Engineer: The target is the phosphocarrier protein HPr from Mycoplasmatota.
Target sequence: MKEATFSIHYPYGMHARPATVLVAKANTFKSRITLTYRGNAVNMKSIMGVMSQGIPAKTPFKVAAEGVDEEAAILAIAGAIEDINSNL
Starting nanobody, numbered straight along the chain: QVQLQESGGGLVQAGGSLRLSCAASGRTFSRMTMGWFRQAPGKEREFVAAITASGRSTYDADSVKGRFAISRDNAKNTVYLQMNSLKPEDTAVYYCAALLRLPGGGGGDYKLYWGQGTQVTVSS

A model of the two together, with the target as the first chain:
């Protein structure tokens, strides 16, 4: 299992736009990918799950990947988050 | 601080091959998950391939599976992307990326580094 801590700097936080991008990226991997915010874990491959967390801007959340492609999944998600944060 | 420098891009005919290289600075290379991303004109940057810090496992995106192979040489602090059977849709700027796990951050703290990119153009 690999995990990393991220935040969304987009001013509306984990809004539909960043959530859609991240869910699409997560769905390209075979690993189980879990997003955890304030102790609540959701499937990162589920748009409804991710958006239900209500994560504010600049607020930490964890992404954990477990599977054959877990390191690749974390790298790809890290890249997507950085691209989201660079296009504020 | 890690710096990444890509090389090996250029113009190639469809069906041809190229090998990209990415040289990494510093002493942390053996601790980094290394990968390649690409961005075609008008498209979002997409993940291409990754190799574990140990070098024991690789992952290739479905669009390049069987045609591209990532490898690393820890003695030279270098990661490679062998690209075979190139297609015009492979035309993009290719970026080397490194994900370094930071000490003392538990399981969550990472630093992501990028190269400046190298252009690959596949003519039909």
């Amino acid at each position: 299992m690999k995990e990393a801590t991220f935040s969304i700097h987009y001013p509306y936080g984990m809004h539909a736009r960043p959530a859609t991008v991240l869910v699409a990226k997560a769905n390209t991997f075979k690993s189980r990918i879990t997003l955890t915010y304030r102790g609540n874990a959701v499937n990162m491959k589920s748009i409804m799950g991710v958006m239900s967390q209500g994560i504010p801007a600049k607020t930490p959340f964890k992404v954990a990947a477990e599977g054959v492609d877990e390191e690749a999944a974390i790298l790809a998600i890290a890249g997507a988050i950085e691209d989201i944060n660079s296009n504020l | 601080q890690v710096q990444l420098q890509e090389s090996g891009g250029g113009l190639v005919q469809a069906g041809g091959s190229l090998r990209l290289s990415c040289a990494a600075s510093g002493r942390t290379f053996s601790r980094m998950t290394m990968g390649w991303f690409r961005q075609a004109p008008g498209k979002e940057r997409e993940f291409v391939a990754a190799i574990t810090a140990s070098g024991r496992s690789t992952y290739d995106a479905d669009s390049v599976k069987g045609r591209f192979a990532i490898s690393r040489d820890n003695a030279k602090n270098t990661v490679y992307l062998q690209m075979n059977s190139l297609k015009p849709e492979d035309t993009a700027v290719y970026y080397c990326a490194a994900l370094l796990r930071l000490p003392g951050g538990g399981g969550g703290d990472y630093k992501l580094y990028w190269g400046q990119g190298t252009q690959v153009t596949v003519s039909s």
Every verdict on binding here, like every structure, comes from a computed prediction of the interface, not from a measurement. The first swap is T33I, in CDR1. Does it improve predicted binding over the starting design?

Analyst: No, predicted binding declines. In the starting design, the binder's T33 hydrogen-bonds to the target's E71 and packs against E71 and L75. I33 keeps only the packing on E71. A likely reason is that isoleucine has no hydroxyl to offer a charged glutamate. The starting design remains the running best.

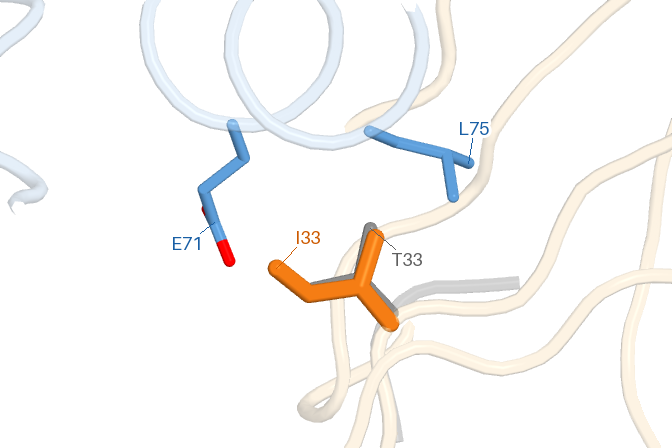
T33I in close-up, with the old side chain in gray, the new one in orange and the target's E71 and L75 in blue. The close-ups each come from a single predicted structure, whose polar contacts are dashed; the discussion ignores those that don't recur across predictions.

Engineer: Next is Y110P, in CDR3. Does it compromise predicted binding relative to the running best?

Analyst: Yes, it is predicted to compromise it. The side chain of Y110 hydrogen-bonds to the backbone of the target's E3 and packs on A4. P110 does neither; the modelled pose shifts, and the proline rests against the target's F29 instead. Proline has no hydroxyl and no aromatic ring, which probably costs the design its hold near E3 and A4. The running best is unchanged.

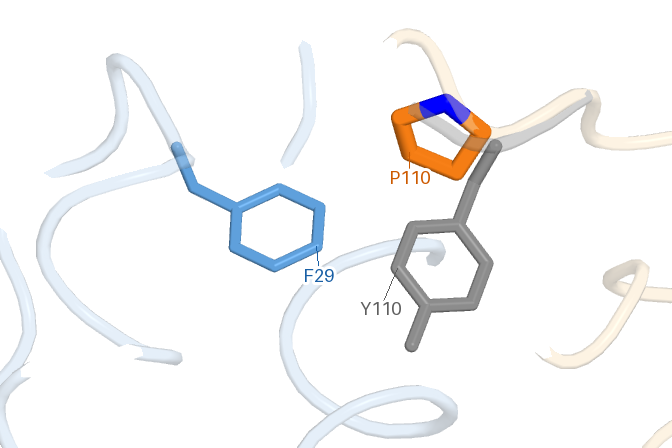
Y110P in close-up, with the old binder laid onto the new pose and the target's F29 drawn.

Engineer: If G35Y is made in CDR1, is the result a stronger or weaker predicted binder?

Analyst: Much weaker. G35 has only a marginal contact with the target's L75, and with Y35 the model no longer settles on a trustworthy placement of the nanobody. Size is the plausible culprit: a bulky ring replaces a residue with no side chain, at a spot close to the target. The swap is dropped.

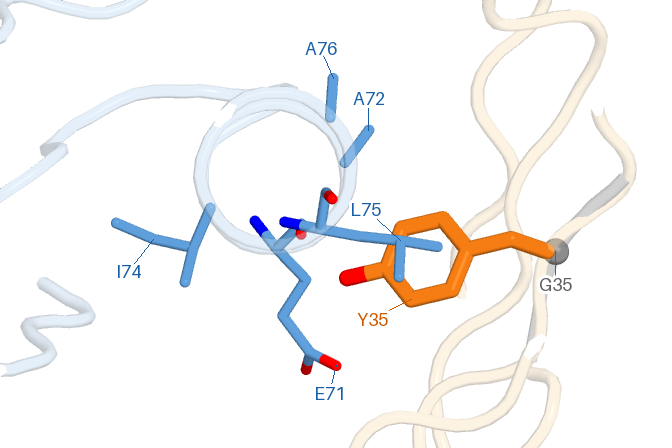
G35Y in close-up, laid onto the earlier design's pose, with the target's E71, A72, I74, L75 and A76 drawn.

Engineer: Now A53V, in CDR2. Does predicted binding improve on the running best?

Analyst: Yes, it is predicted to improve. A53 hardly meets the target's E71, whereas V53 makes a hydrogen bond to E71 through its own backbone. Elsewhere, the binder's framework residue R45 adds packing on the target's D83. The larger side chain may favor a closer fit here, though the new bond itself is not a side-chain one. A53V is carried forward as the new running best.

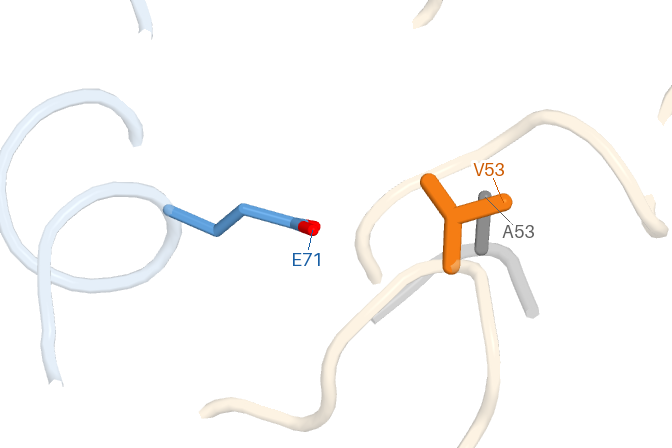
A53V in close-up, with the target's E71 drawn.

Engineer: On that design, take L112S, in CDR3. Does it compromise predicted binding?

Analyst: Yes, and severely. L112 packs on the target's A78 and E82; with S112, no reliable pose emerges. Serine is small and polar, so it probably cannot replace the greasy surface that leucine lays against this helix. The running best keeps L112.

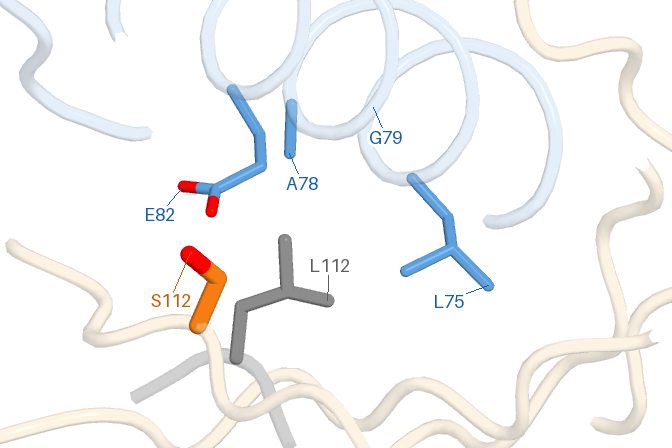
L112S in close-up, with the target's L75, A78, G79 and E82 drawn.

Engineer: Back to CDR1 for T33R, which brings a positive charge near the target's E71. Stronger or weaker, by prediction?

Analyst: Far weaker. T33 hydrogen-bonds to E71 and packs on E71 and L75, but the R33 design has no dependable modelled pose. Opposite charges might be expected to help, yet they don't rescue it. Arginine's much greater length and bulk may be the problem. T33 stays in the running best.

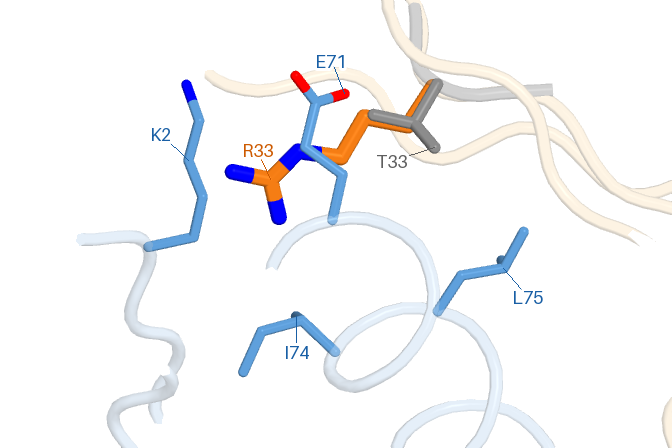
T33R in close-up, laid onto the earlier design's pose, with the target's K2, E71, I74 and L75 drawn.

Engineer: Then A97I, at the start of CDR3. Does it improve predicted binding?

Analyst: No, it is predicted to be on a par. A97 only grazes the target's L75, while I97 packs on it properly. At the same time, the binder's F37 loses its own packing on L75. The likely reading is a trade: one hydrophobic side chain takes over a contact from another. The running best is left as it is.

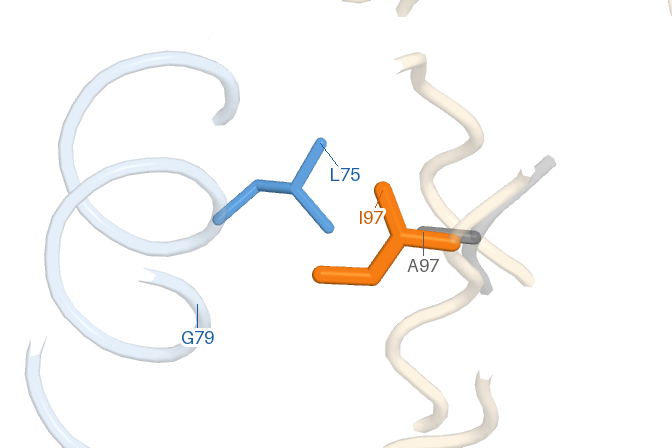
A97I in close-up, with the target's L75 and G79 drawn.

Engineer: Position 33 again, this time T33K. Does it compromise predicted binding relative to the running best?

Analyst: Yes, by a wide margin. The hydrogen bond to the target's E71 and the packing on E71 and L75 belong to T33, and the K33 design yields no pose worth trusting. As with arginine, a long charged side chain fares badly despite the acidic neighbor, which again hints at a limit on size. The swap is not kept.

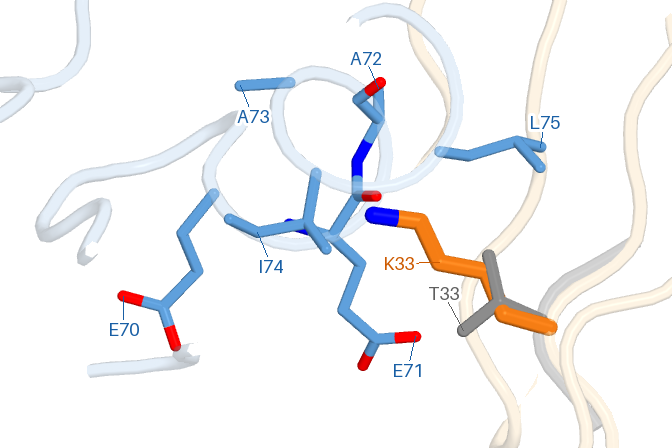
T33K in close-up, laid onto the earlier design's pose, with the target's E70, E71, A72, A73, I74 and L75 drawn.

Engineer: V53S revisits the CDR2 position that now holds valine. Is the result predicted to be stronger or weaker?

Analyst: Weaker. V53's backbone hydrogen bond to the target's E71 disappears, and S53 has little contact with E71 at all. Serine is smaller and more polar than valine, and it may not hold the loop in the same place. V53 stays.

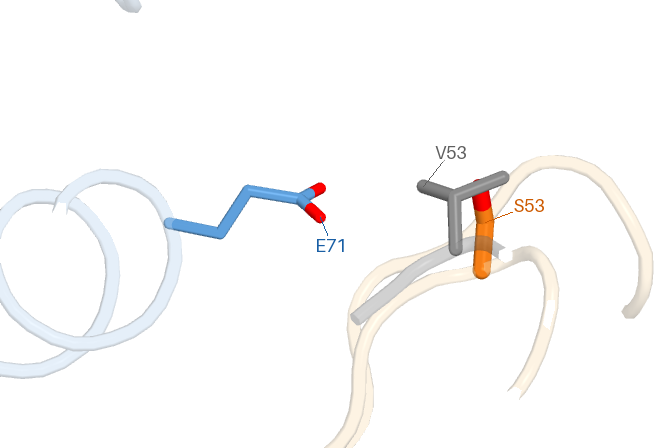
V53S in close-up, with the target's E71 drawn.

Engineer: Next, L112F in CDR3. Does predicted binding improve over the running best?

Analyst: Yes, it is predicted to improve. L112 packs on the target's A78 and E82; F112 covers those two and reaches L75 and G79 as well. There are changes around it: the binder's Y110 gains a hydrogen bond to E82 but gives up packing on A4, W114 loses its hydrogen bond to E82, and R45 loses its packing on D83. The broader aromatic surface probably outweighs those losses. L112F joins A53V in the new running best.

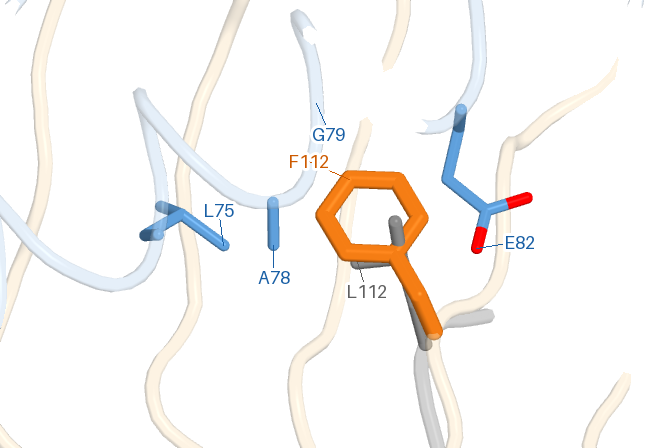
L112F in close-up, with the target's L75, A78, G79 and E82 drawn.

Engineer: Y59F, in CDR2, removes a single hydroxyl. Does it compromise predicted binding?

Analyst: No, the prediction matches the running best. The side chain of Y59 hydrogen-bonds to the backbone of the target's T28 and packs on F29, D69 and A72. F59 loses the bond and F29, keeps D69 and A72, and picks up V68. The aromatic ring seems to do most of the work here, with the hydroxyl adding little. Y59 stays in place.

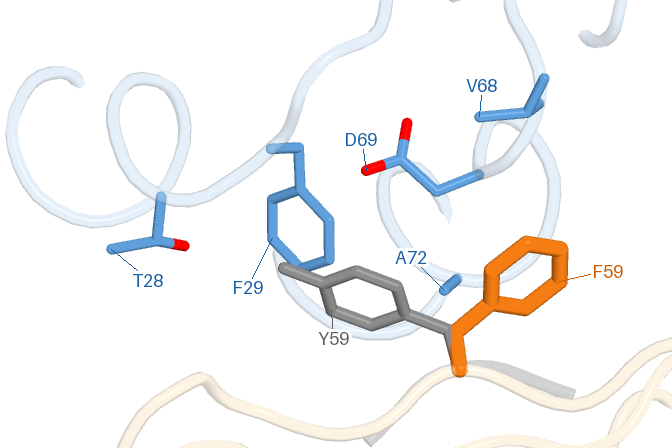
Y59F in close-up, with the target's T28, F29, V68, D69 and A72 drawn.

Engineer: If the new phenylalanine is exchanged by F112T, is the design predicted to be stronger or weaker?

Analyst: Far weaker. F112 packs on the target's L75, A78, G79 and E82, and with T112 the model finds no convincing pose. Threonine, like serine before it, is probably too small and too polar for this hydrophobic patch. F112 is retained.

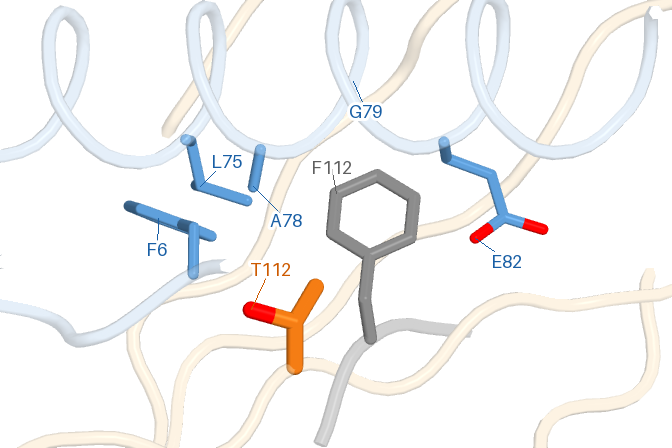
F112T in close-up, with the target's F6, L75, A78, G79 and E82 drawn.

Engineer: Now Y110F, in CDR3. Does it improve predicted binding?

Analyst: No, it comes out comparable. In this design Y110 packs on the target's F6 and hydrogen-bonds to E82. F110 loses that bond but still packs on F6 and adds A4 and A78. Extra hydrophobic contact may be making up for the missing hydroxyl. The running best keeps Y110.

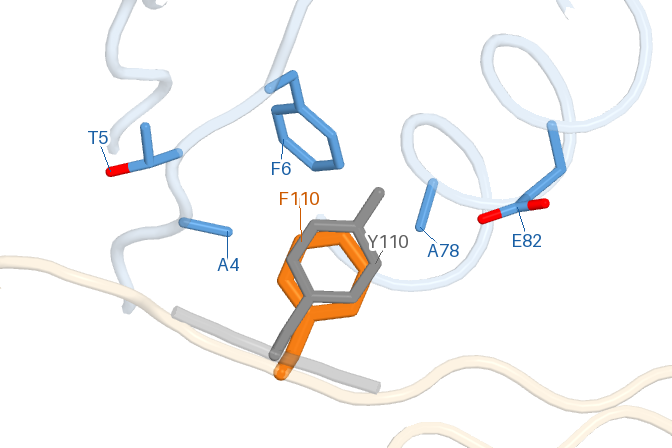
Y110F in close-up, with the target's A4, T5, F6, A78 and E82 drawn.

Engineer: L99I, also in CDR3, keeps the same atoms and only moves the branch. Does it compromise predicted binding relative to the running best?

Analyst: Yes, heavily. L99 packs on the target's I74 and L75, and the I99 design has no credible pose. Both side chains are equally greasy, so the contacts don't explain the size of the drop; shape is the only obvious difference. L99 stays.

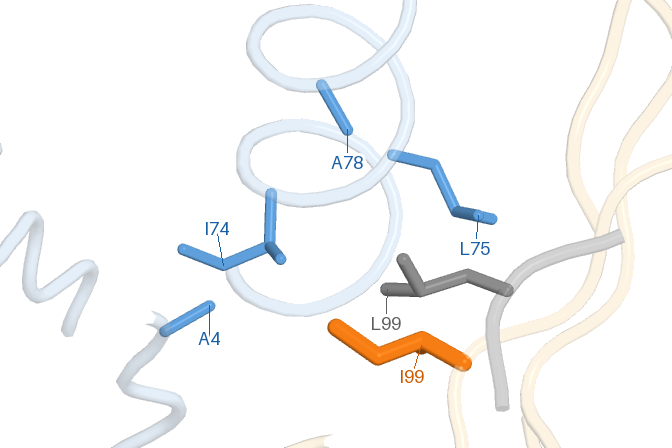
L99I in close-up, with the target's A4, I74, L75 and A78 drawn.

Engineer: T33N puts a polar side chain at the CDR1 position. Stronger or weaker, by prediction?

Analyst: Weaker. T33 hydrogen-bonds to the target's E71 and packs on E71 and L75. N33 still forms a hydrogen bond, now from its side chain to the backbone of E71, but the packing is gone. Asparagine lacks threonine's methyl group, which may be why L75 is left uncovered. T33 remains.

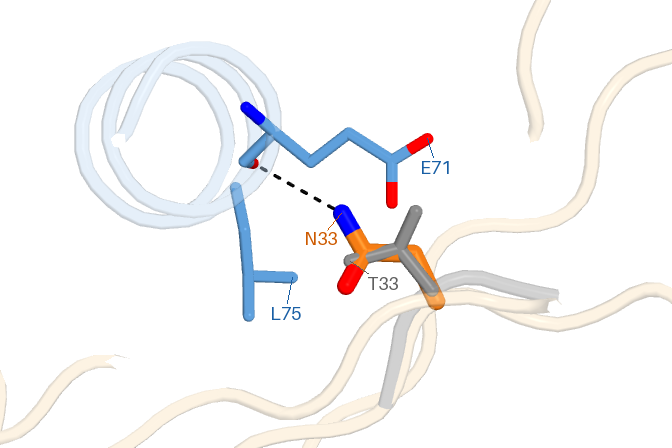
T33N in close-up, with the target's E71 and L75 drawn.

Engineer: G107P places a proline in the middle of CDR3. Does predicted binding improve?

Analyst: Yes, it is predicted to improve. G107 offers only a backbone hydrogen bond to the target's T5, while P107 packs on T5 and P60. Its neighbors regroup: G106 now makes a backbone hydrogen bond to T5, and D109 packs on A4 and bonds through its side chain to T5's backbone. In exchange, G108 loses its backbone pairing with T5, and Y110 its bond to E82. Proline's rigidity and added surface may suit this loop. G107P is carried forward, alongside A53V and L112F.

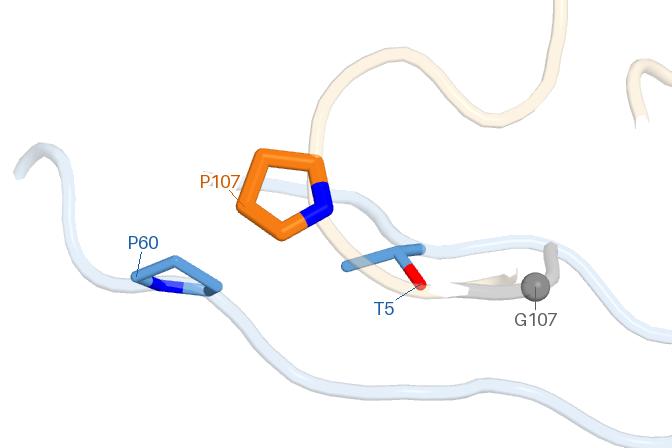
G107P in close-up, with the old binder laid onto the new pose and the target's T5 and P60 drawn.

Engineer: With that loop changed, T33I is worth asking about again. Does it compromise predicted binding now?

Analyst: Yes, and by a large amount. I33 packs on both E71 and L75 of the target, just as T33 does, but the hydrogen bond to E71 is lost. Farther off, the binder's R45 loses a backbone bond to K25, and R101 loses its side-chain bond to the backbone of E3, along with an unfavorable closeness to K2. Y110 gains packing on E3. Since packing at position 33 survives, the missing hydroxyl is the likeliest local cause. T33 stays.

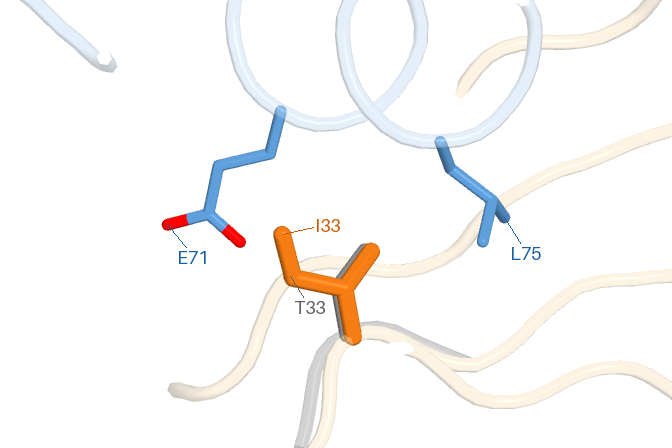
T33I in close-up on the later design, with the target's E71 and L75 drawn.

Engineer: And Y110F in this new setting: stronger or weaker, by prediction?

Analyst: Weaker, although the same swap was neutral before G107P. Y110 now packs on the target's A4 and F6, and F110 holds only A4. The binder's G106 also loses its backbone bond to T5, and P107 its packing on T5, while R101 moves away from K2. The tyrosine may help keep the rearranged loop in place. It is retained.

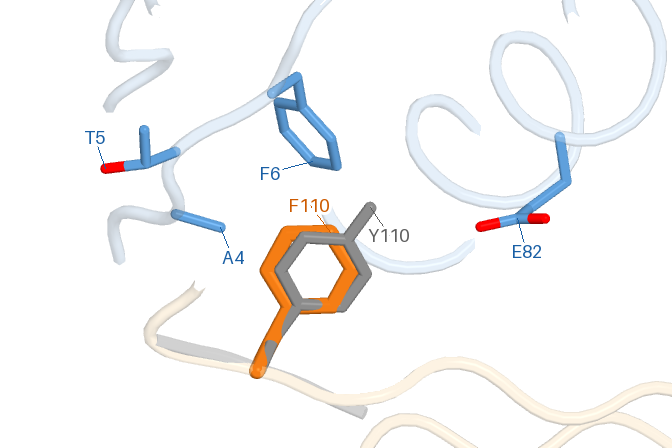
Y110F in close-up on the later design, with the target's A4, T5, F6 and E82 drawn.

Engineer: Y110L removes the ring altogether. Does it improve predicted binding?

Analyst: No, predicted binding declines. L110 packs on the target's A4 but not on F6, which Y110 covers too. G108 regains its backbone pairing with T5, yet G106's bond to T5, P107's packing on T5 and R101's bond to the backbone of E3 all go. Without an aromatic ring, leucine probably makes a poorer partner for F6. The running best stands.

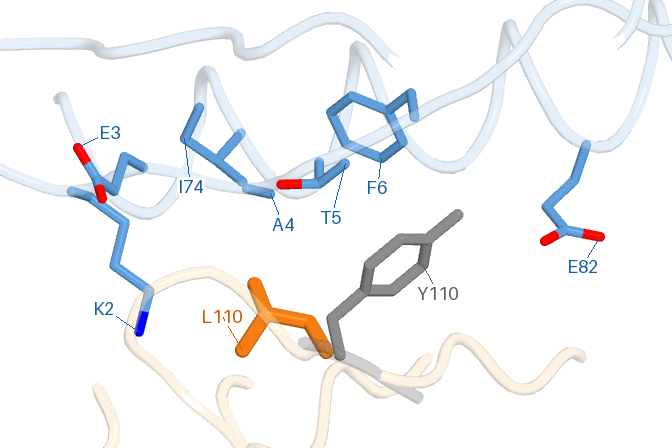
Y110L in close-up, with the target's K2, E3, A4, T5, F6, I74 and E82 drawn.

Engineer: Which design finishes on top, then?

Analyst: The one carrying A53V, L112F and G107P, predicted to bind far better than the starting nanobody.
Final sequence: QVQLQESGGGLVQAGGSLRLSCAASGRTFSRMTMGWFRQAPGKEREFVAAITVSGRSTYDADSVKGRFAISRDNAKNTVYLQMNSLKPEDTAVYYCAALLRLPGGGPGDYKFYWGQGTQVTVSS

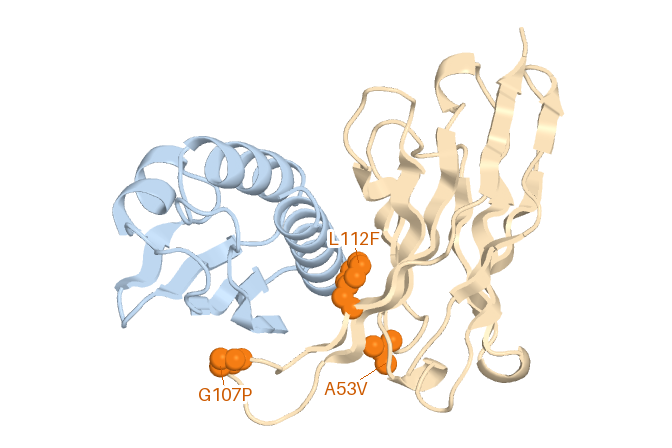
The whole final complex, with the target in pale blue, the binder in pale orange and the side chains that differ from the start as orange spheres.

Engineer: What does this target want from a binder?

Analyst: The predictions favor a greasy core set against the target's helix, with polar contacts around it. At the binder's position 112, a large hydrophobic side chain is needed: phenylalanine beats leucine, and serine and threonine fail. Position 99 wants leucine specifically, over L75 and I74; even isoleucine fails.

Position 33 wants threonine, small enough to fit and able both to bond to E71 and to pack. Isoleucine and asparagine each do worse, and long positive side chains do worse still, so a nearby acid is no invitation to add lysine or arginine. Position 35 should stay small, judging from the one large residue tried. At 53, valine is favored over alanine and serine.

Along the target's strand residues A4, T5 and F6, proline at 107 is favored over glycine, though several contacts shift with it. Tyrosine is the safest choice at 110: phenylalanine matches it only before that proline arrives, and leucine and proline both do worse, in different backgrounds. At 59, tyrosine and phenylalanine are equivalent.

The framework residues F37, F47 and R45 also touch the target, with R45 forming a salt bridge to D83, but no swap tests them. Nor does any swap test R101, which sits near the like-charged K2 while bonding to the backbone of E3.